# Mutational analysis of a minibinder against a Corynebacterium copper chaperone

The target is a copper chaperone from Corynebacterium.

Target sequence: MDGGHVSESAGFHHIGRKRILSTKNYHVEGLTCANGVASVEDEIGIVAGTQGVDIDIETGRVTVTGEGFTDEEIIEAVANAGYKVSGR

Starting binder sequence: MLGRLWRQLMRLRRRLIRDPDDREARREFERIAREVEREIERLEREPLDRRERVLLENTRDTYRIVRRIVAQ

The two are predicted to dock like this:
Amino acid sequence: MDGGHVSESAGFHHIGRKRILSTKNYHVEGLTCANGVASVEDEIGIVAGTQGVDIDIETGRVTVTGEGFTDEEIIEAVANAGYKVSGR
Amino acid sequence: MLGRLWRQLMRLRRRLIRDPDDREARREFERIAREVEREIERLEREPLDRRERVLLENTRDTYRIVRRIVAQ
């Protein structure tokens, strides 16, 4: 329940504006070389709100950390780099 | 170029979150920090297109995160 009531005492959580750091994982098919990794990093770097990208080339897992990015934006960024996010 | 600096900062961020005592990552951050700051300040004063503005904002955010870790 988001109320406008604020106590002067400590110990309240998430009253008012919410800014939450998100960490999301995506599986990217065919991501096997350093040039591909750099391309994906570059495209994600122009998605608003991204603060970190970790790519595990052995598994194809791409982990994005930040605020305000959406799955759709990351999927499009990966596609713009020439790769595909899989559902599995 | 800002894209290169952003990639360097992202790699440093990952290393330092995994191991805040990573001395090589700390030294690398210290080596590039002035360049990152100068580029951010320069680009703040320029008319930027949409992609450039997003990259600048993301780079600033990532830089602040890494700086905070290194300061601890």
């Amino acid at each position: 329940m988001d109320g406008g009531h604020v106590s002067e005492s400590a110990g309240f959580h998430h009253i008012g504006r919410k800014r939450i750091l998100s960490t999301k994982n995506y599986h990217v098919e065919g991501l096997t070389c350093a040039n591909g990794v750099a391309s994906v990093e570059d495209e994600i770097g122009i998605v608003a709100g991204t603060q970190g990208v970790d790519i595990d080339i052995e598994t194809g897992r791409v982990t994005v950390t930040g605020e305000g990015f959406t799955d759709e934006e990351i999927i499009e960024a990966v596609a713009n780099a020439g790769y595909k996010v899989s559902g599995r | 170029m800002l894209g290169r600096l952003w990639r360097q900062l992202m790699r440093l961020r990952r290393r330092l979150i995994r191991d805040p005592d990573d001395r090589e990552a700390r030294r690398e951050f210290e080596r590039i920090a002035r360049e990152v700051e100068r580029e951010i300040e320069r680009l703040e004063r320029e008319p930027l297109d949409r992609r450039e503005r997003v990259l600048l904002e993301n780079t600033r955010d990532t830089y602040r995160i890494v700086r905070r870790i290194v300061a601890q």

All structures and effects on binding described here come from computational prediction, not from experiment.

## 1. M10A and R13K

Both mutations lie in helix 1 of the binder, where Met10 rests against the target's Glu41, Gly52 and Val53, and Arg13 against its Gly52 and Thr65. The mutant is predicted to bind more weakly than the starting design, which remains the current lead. No reliable binding mode emerges, possibly because alanine leaves bare the surface that methionine covered.

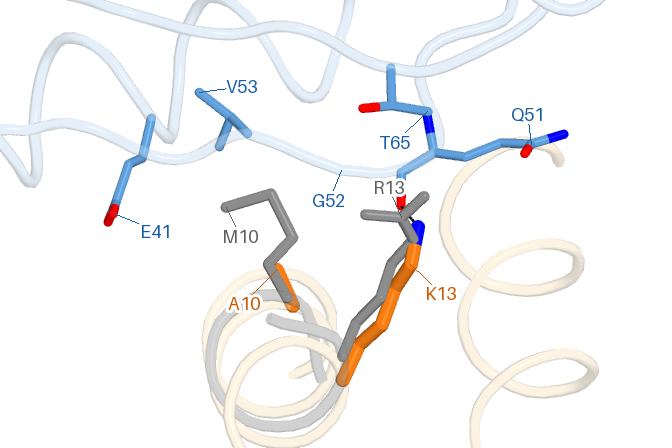
M10A and R13K near target Glu41, Gly52, Val53 and Thr65, with old side chains gray, new ones orange and target residues blue. In every panel, a dashed line is a polar contact in that particular model; only those that persist from model to model count as bonds in the text.

## 2. W6D and M10N

Binder Trp6 touches Gly45 in the target's helix, while Met10 reaches the adjoining strand. Replacing both is computed to be unfavorable, and the docking becomes uncertain. Small polar residues probably cannot stand in for two large hydrophobic ones.

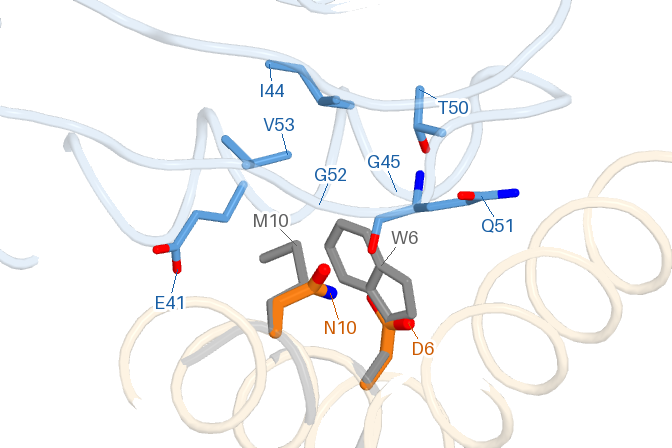
W6D and M10N, overlaid on the earlier pose, near target Glu41, Gly45, Gly52 and Val53.

## 3. M10Y and V54Y

Tyrosine replaces both Met10 and the binder's Val54, a helix 3 residue lying against target Ile46, Val47 and Ala48. Predicted binding is weaker, with no well-defined complex. A ring may be too bulky for the valine's site, although either tyrosine could be responsible.

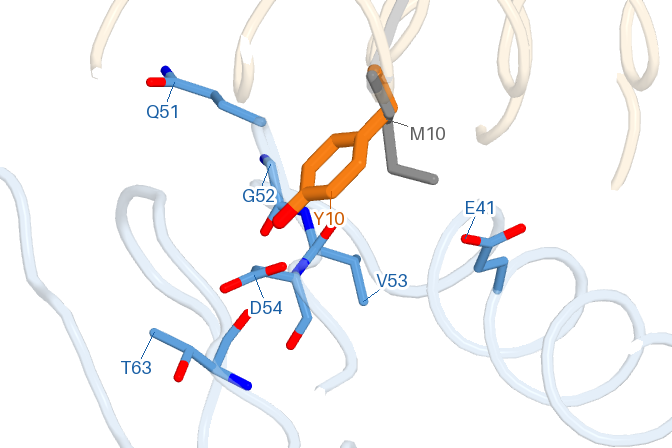
M10Y, overlaid on the earlier pose, near target Glu41, Gly52, Val53 and Asp54.

## 4. R13S and N58Y

Alongside Arg13, this mutant alters binder Asn58, which hydrogen-bonds to the target's Thr50 and to the backbone of its Gly45, Val47 and Gly49. The pair is computed to be unfavorable and cannot be placed with confidence. Tyrosine is unlikely to reproduce the bonds of a compact amide that both donates and accepts them.

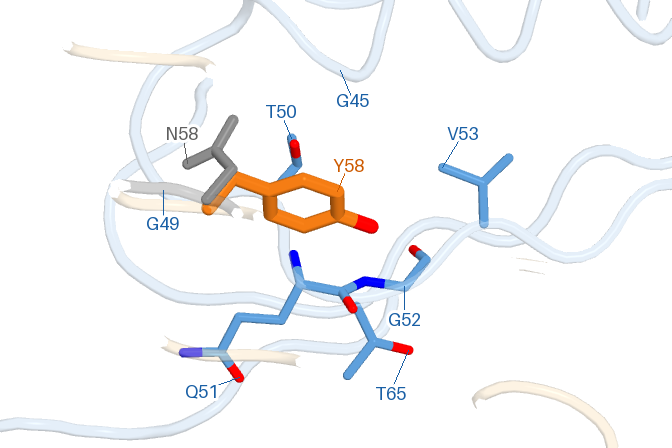
N58Y, overlaid on the earlier pose, near target Gly45, Gly49 and Thr50.

## 5. R13F and I65Y

Aromatic rings replace binder Arg13, which meets target Gly52 and Thr65, and binder Ile65, which leans on target Gln51 from helix 3. The mutant is expected to bind more weakly. Its position on the target is unresolved, so the contacts offer no explanation.

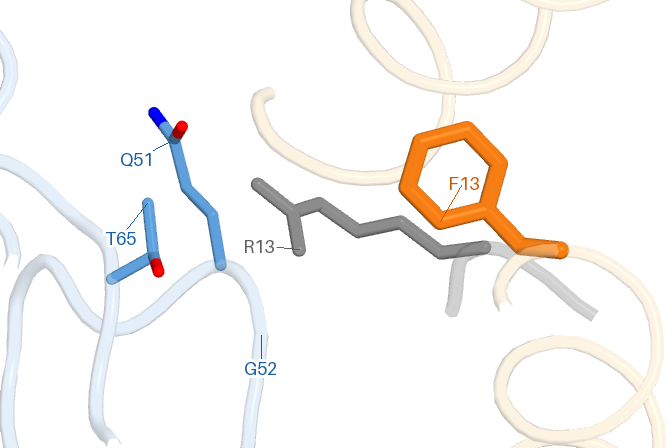
R13F, overlaid on the earlier pose, near target Gln51, Gly52 and Thr65.

## 6. R14H and V54F

In helix 1, binder Arg14 forms a salt bridge with target Asp54; binder Val54 sits where the target's helix runs into a loop. Weaker binding is predicted, without a dependable docking. Histidine, shorter and mostly neutral, would probably give up the salt bridge, and phenylalanine may crowd the loop.

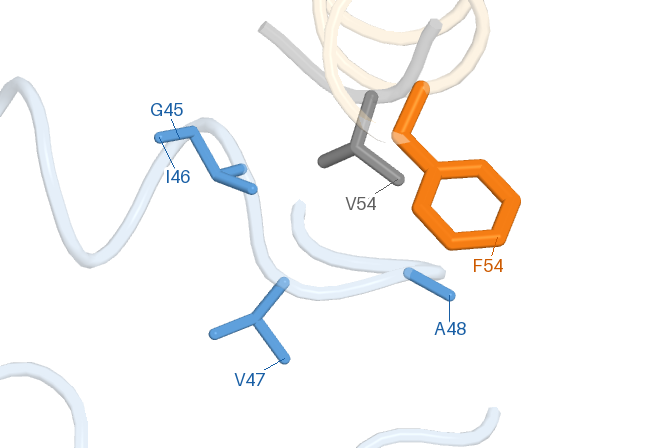
V54F beside target Gly45, Ile46, Val47 and Ala48.

## 7. R14H and V54L

The same histidine now accompanies leucine at binder position 54, where valine contacts target Ile46, Val47 and Ala48. This combination is also computed to be unfavorable, and its orientation is uncertain. Leucine branches farther from the backbone than valine and may fit less well, but the shared R14H could explain both results.

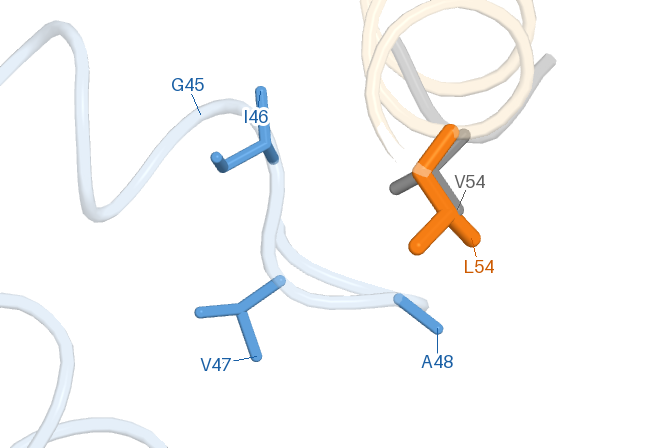
V54L beside target Gly45, Ile46, Val47 and Ala48.

## 8. V54M and D61N

Here methionine replaces binder Val54 beside the target's loop, and asparagine replaces binder Asp61, which only grazes target Gln51. The mutant is predicted to bind more weakly and finds no convincing placement. Since Asp61 makes so little contact, suspicion falls on the flexible, unbranched methionine, though the lost charge may also matter.

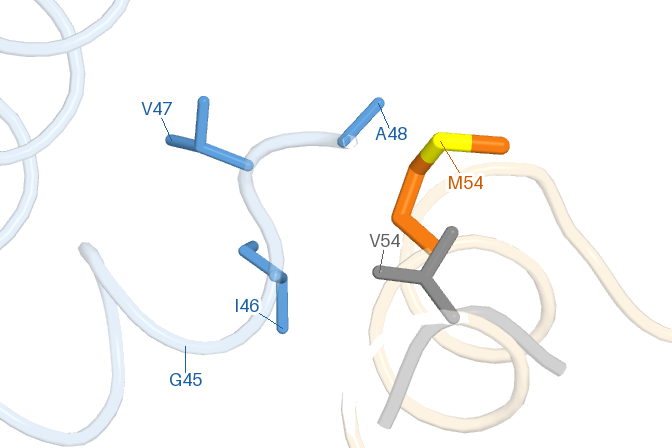
V54M beside target Gly45, Ile46, Val47 and Ala48.

## 9. R7Y and N58T

Arg7, in binder helix 1, lies against target Glu41 and forms a salt bridge with target Asp42, while binder Asn58 bonds to the loop. Their replacement is computed to be unfavorable, leaving the binding mode undefined. Tyrosine lacks the positive charge, and threonine is probably too short to make asparagine's bonds.

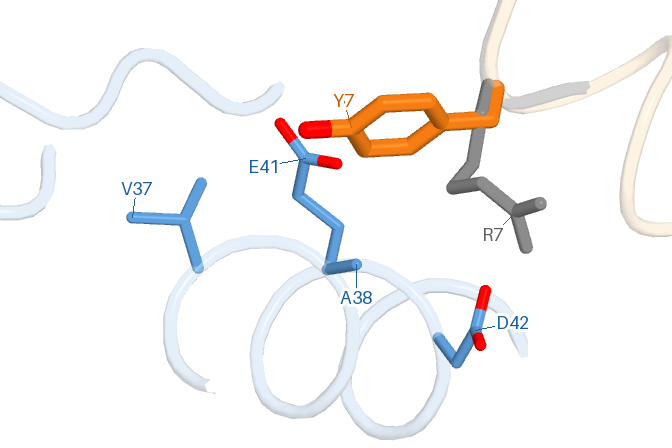
R7Y, overlaid on the earlier pose, near target Glu41 and Asp42.

## 10. M10W and R13Q

These mutations alter binder Met10, against target Glu41, Gly52 and Val53, and binder Arg13, against target Gly52 and Thr65. The mutant is predicted to bind much more tightly and becomes the current lead.

Trp10 covers the target's Gln51, Gly52, Asp54 and Thr65 and hydrogen-bonds to that aspartate, while Gln13 bonds to target Gln51. Binder Trp6 also gains contacts with target Gly52 and Val53 and a hydrogen bond to the Gln51 backbone. Glycine leaves a strand's backbone exposed, which plausibly suits a broad, flat indole. The shares of the two mutations cannot be separated.

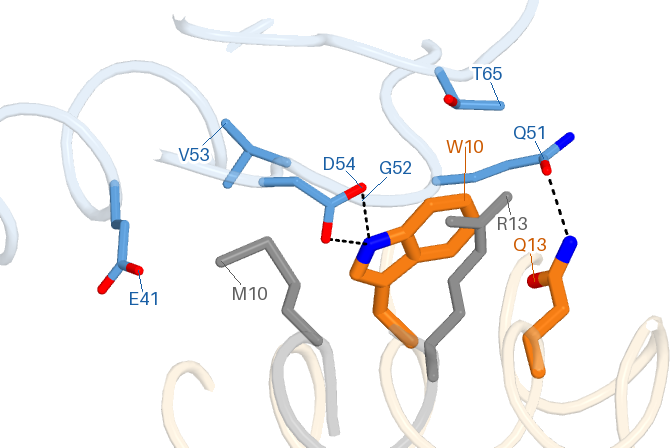
M10W and R13Q beside target Gln51, Gly52, Asp54 and Thr65.

## 11. R51L and N58Q

In helix 3 of the current lead, Arg51 pairs with target Glu43 and touches target Ile46, and Asn58 retains its bonds to the loop. Mutating both is computed to be strongly unfavorable, and no trustworthy complex results. Leucine cannot form a salt bridge, and glutamine's extra methylene may push the amide out of register with its partners.

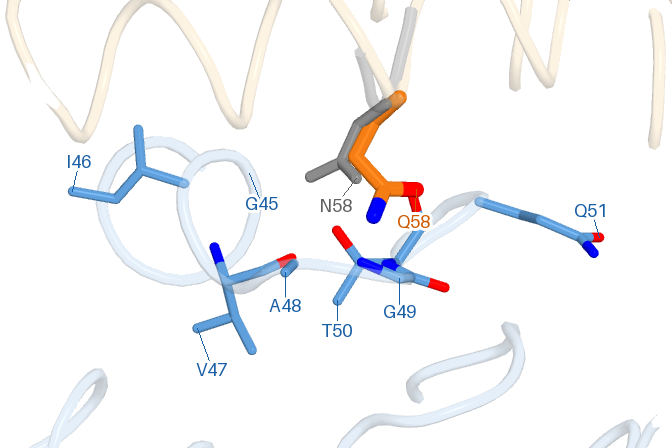
N58Q, overlaid on the earlier pose, near target Gly45, Val47, Gly49 and Thr50.

## 12. W6H and I65V

Binder Trp6 now spans target Ile44, Gly45 and Thr50 through Val53, bonding to the Gln51 backbone; binder Ile65 also touches Gln51. With both residues made smaller, predicted binding is far weaker and the docking unreliable. Histidine can donate a hydrogen bond, but probably covers too little of this junction between helix and strand.

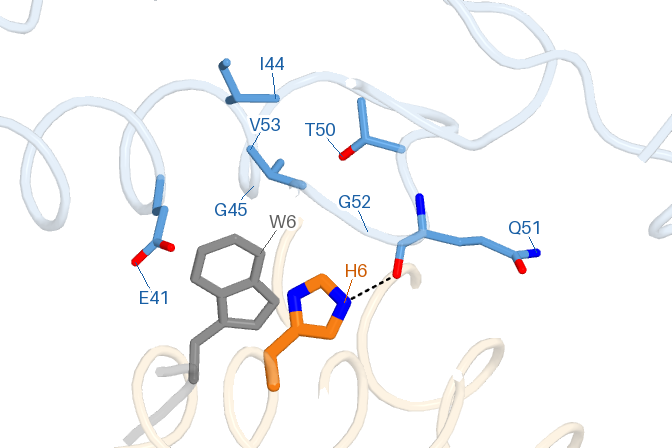
W6H near target Ile44, Gly45, Thr50, Gln51, Gly52 and Val53.

## 13. W10R and N58Q

This mutant exchanges binder Trp10, which covers the target's strand and bonds to its Asp54, and binder Asn58, which holds the loop. It is expected to bind much more weakly, and its placement is unclear. Arginine could in principle pair with the aspartate, but any such benefit seems insufficient to offset losing the indole and lengthening the amide.

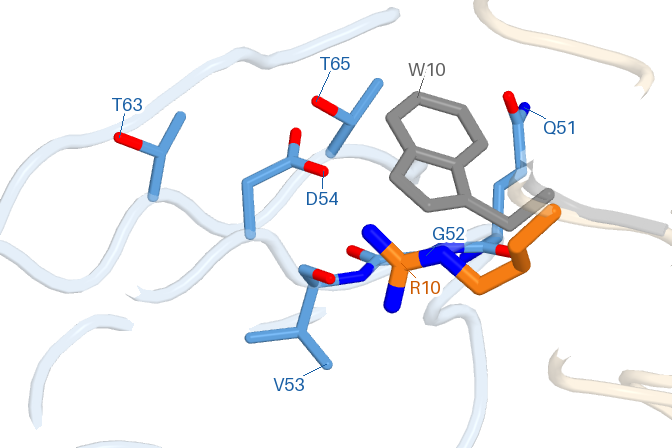
W10R, overlaid on the earlier pose, near target Gln51, Gly52, Asp54 and Thr65.

## 14. R14Y and L55V

Binder Arg14 makes the salt bridge to target Asp54, and Leu55, in binder helix 3, rests on target Gly45. The two mutations are computed to be highly unfavorable.

Tyr14 still touches the aspartate but has no charge to pair with it, and Val55 only brushes Gly45. Binder Trp6 loses its contacts with target Thr50 and Gln51, including the backbone hydrogen bond. Binder Trp10 newly meets target Gly45, and binder Arg11 pairs with target Glu41. Helix 1 appears to have shifted, perhaps for want of the original salt bridge.

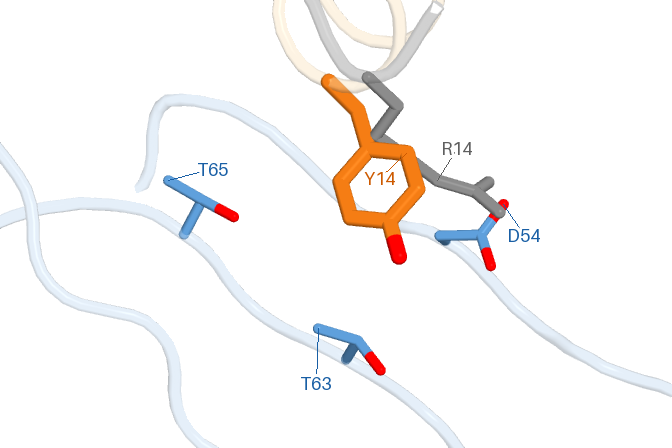
R14Y near target Asp54, Thr63 and Thr65, with the earlier binder overlaid on the new pose.

## 15. L55A and T62V

Both sites are in binder helix 3, where Leu55 contacts target Gly45 and Thr62 hydrogen-bonds to the backbone of target Gln51. Tighter binding is predicted, and this mutant takes over as the current lead.

Ala55 makes only light contact with target Gly45 and Ile46, and Val62 lies against Gln51 without the hydrogen bond. Alanine favors helices and may ease the approach to the target, while valine offers a nonpolar surface of threonine's shape. The contacts alone do not explain the gain.

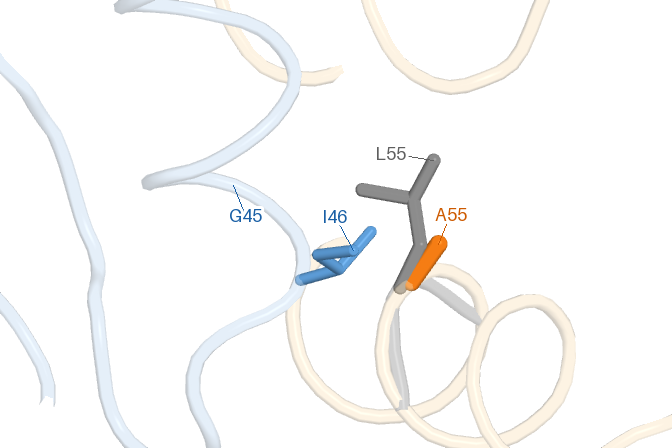
L55A beside target Gly45 and Ile46, with the earlier binder overlaid on the new pose.

## 16. R7I and N58H

In the current lead, Arg7 forms a salt bridge with target Glu41, and Asn58 bonds to target Gly45, Val47, Gly49 and Thr50. The mutant is predicted to bind far more weakly, with no settled orientation. Isoleucine removes the charge, and histidine's ring probably cannot match the amide's geometry.

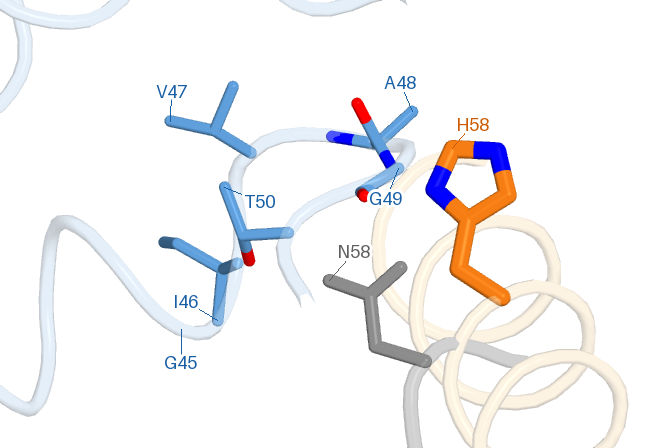
N58H, overlaid on the earlier pose, near target Gly45, Val47, Gly49 and Thr50.

## 17. A55F and V62M

Larger residues replace binder Ala55, which skims target Gly45 and Ile46, and binder Val62, which meets target Gln51. The change is computed to be strongly unfavorable, and the complex is poorly defined. There may be too little room for these side chains between helix 3 and the target.

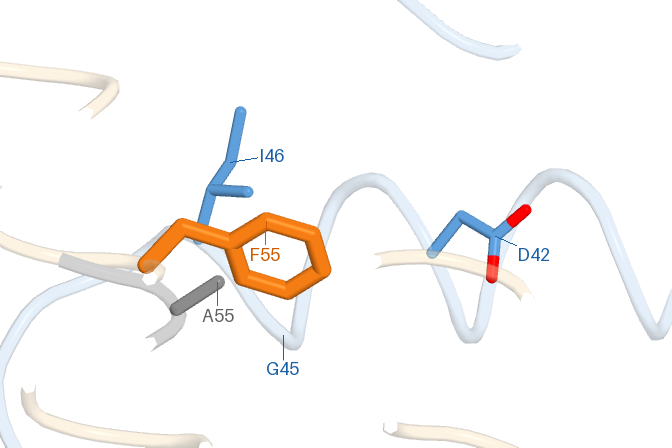
A55F near target Asp42, Gly45 and Ile46.

## 18. W6L and N58Y

Binder Trp6, now hydrogen-bonded to the backbone of both Thr50 and Gln51 of the target, is mutated together with the loop-binding Asn58. Much weaker binding is predicted, and no credible docking remains. Leucine is hydrophobic but lacks the indole's breadth and NH group, so both centers of backbone hydrogen bonding are probably disrupted.

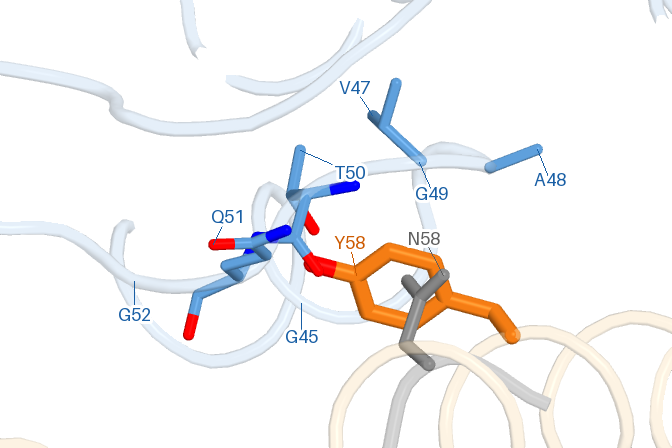
N58Y, overlaid on the earlier pose, near target Gly45, Val47, Gly49 and Thr50.

## 19. R14K and V54I

Binder Arg14 pairs with target Asp54, and binder Val54 contacts target Ile46, Val47 and Ala48. This mutant is predicted to bind more tightly and becomes the current lead.

Lys14 preserves the salt bridge, and Ile54 meets the same target residues as valine. Unlike the other replacements tried there, isoleucine keeps valine's β-branch, and its added carbon may fill the site better. Either mutation could supply the gain.

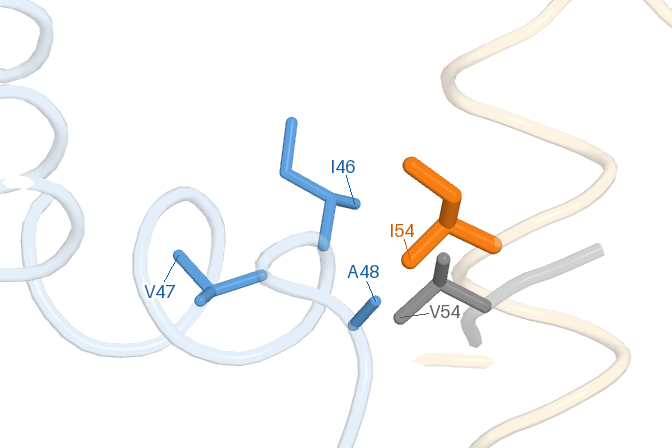
V54I beside target Ile46, Val47 and Ala48.

## The resulting design

Mutant 19 is the best design overall, carrying M10W, R13Q, R14K, V54I, L55A and T62V. Its interface is modelled with confidence, and it is predicted to bind much more tightly than the starting design.

Final binder sequence: MLGRLWRQLWRLQKRLIRDPDDREARREFERIAREVEREIERLEREPLDRRERIALENTRDVYRIVRRIVAQ

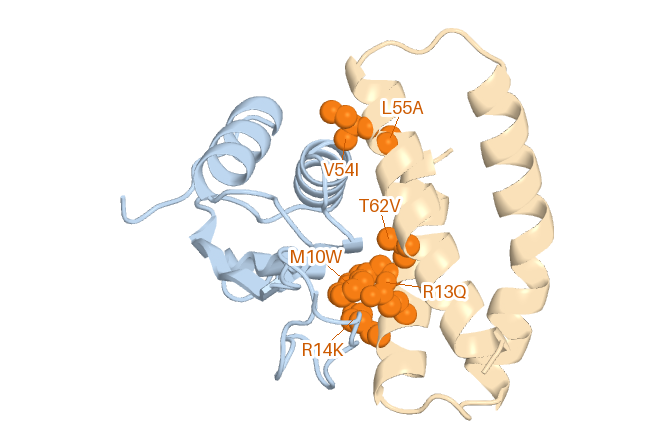
The final complex, with the target pale blue, the binder pale orange and side chains that differ from the start as orange spheres.

## What the predictions favor against this target

Because mutations came in pairs, preferences at single positions are inferences. In binder helix 1, the predictions favor tryptophans at 6 and 10, covering the target around Gly45 and Gly52 while making hydrogen bonds, with glutamine at 13 bonding to target Gln51. Positive charges flank this core: binder Arg7 faces target Glu41 and Asp42, binder Lys14 faces target Asp54, and Arg51 in helix 3 faces target Glu43.

Elsewhere in helix 3, they favor asparagine at 58 for the target's exposed loop backbone; every mutant that replaced it is predicted to bind more weakly. Compact nonpolar residues suit the remaining binder positions: isoleucine at 54 against target Ile46 to Ala48, alanine at 55 near target Gly45, and valine at 62 and isoleucine at 65 against target Gln51.

The predictions argue against shrinking either tryptophan, replacing Asn58 even with glutamine, removing the flanking charges, or placing aromatic rings or methionine along the contact face of helix 3.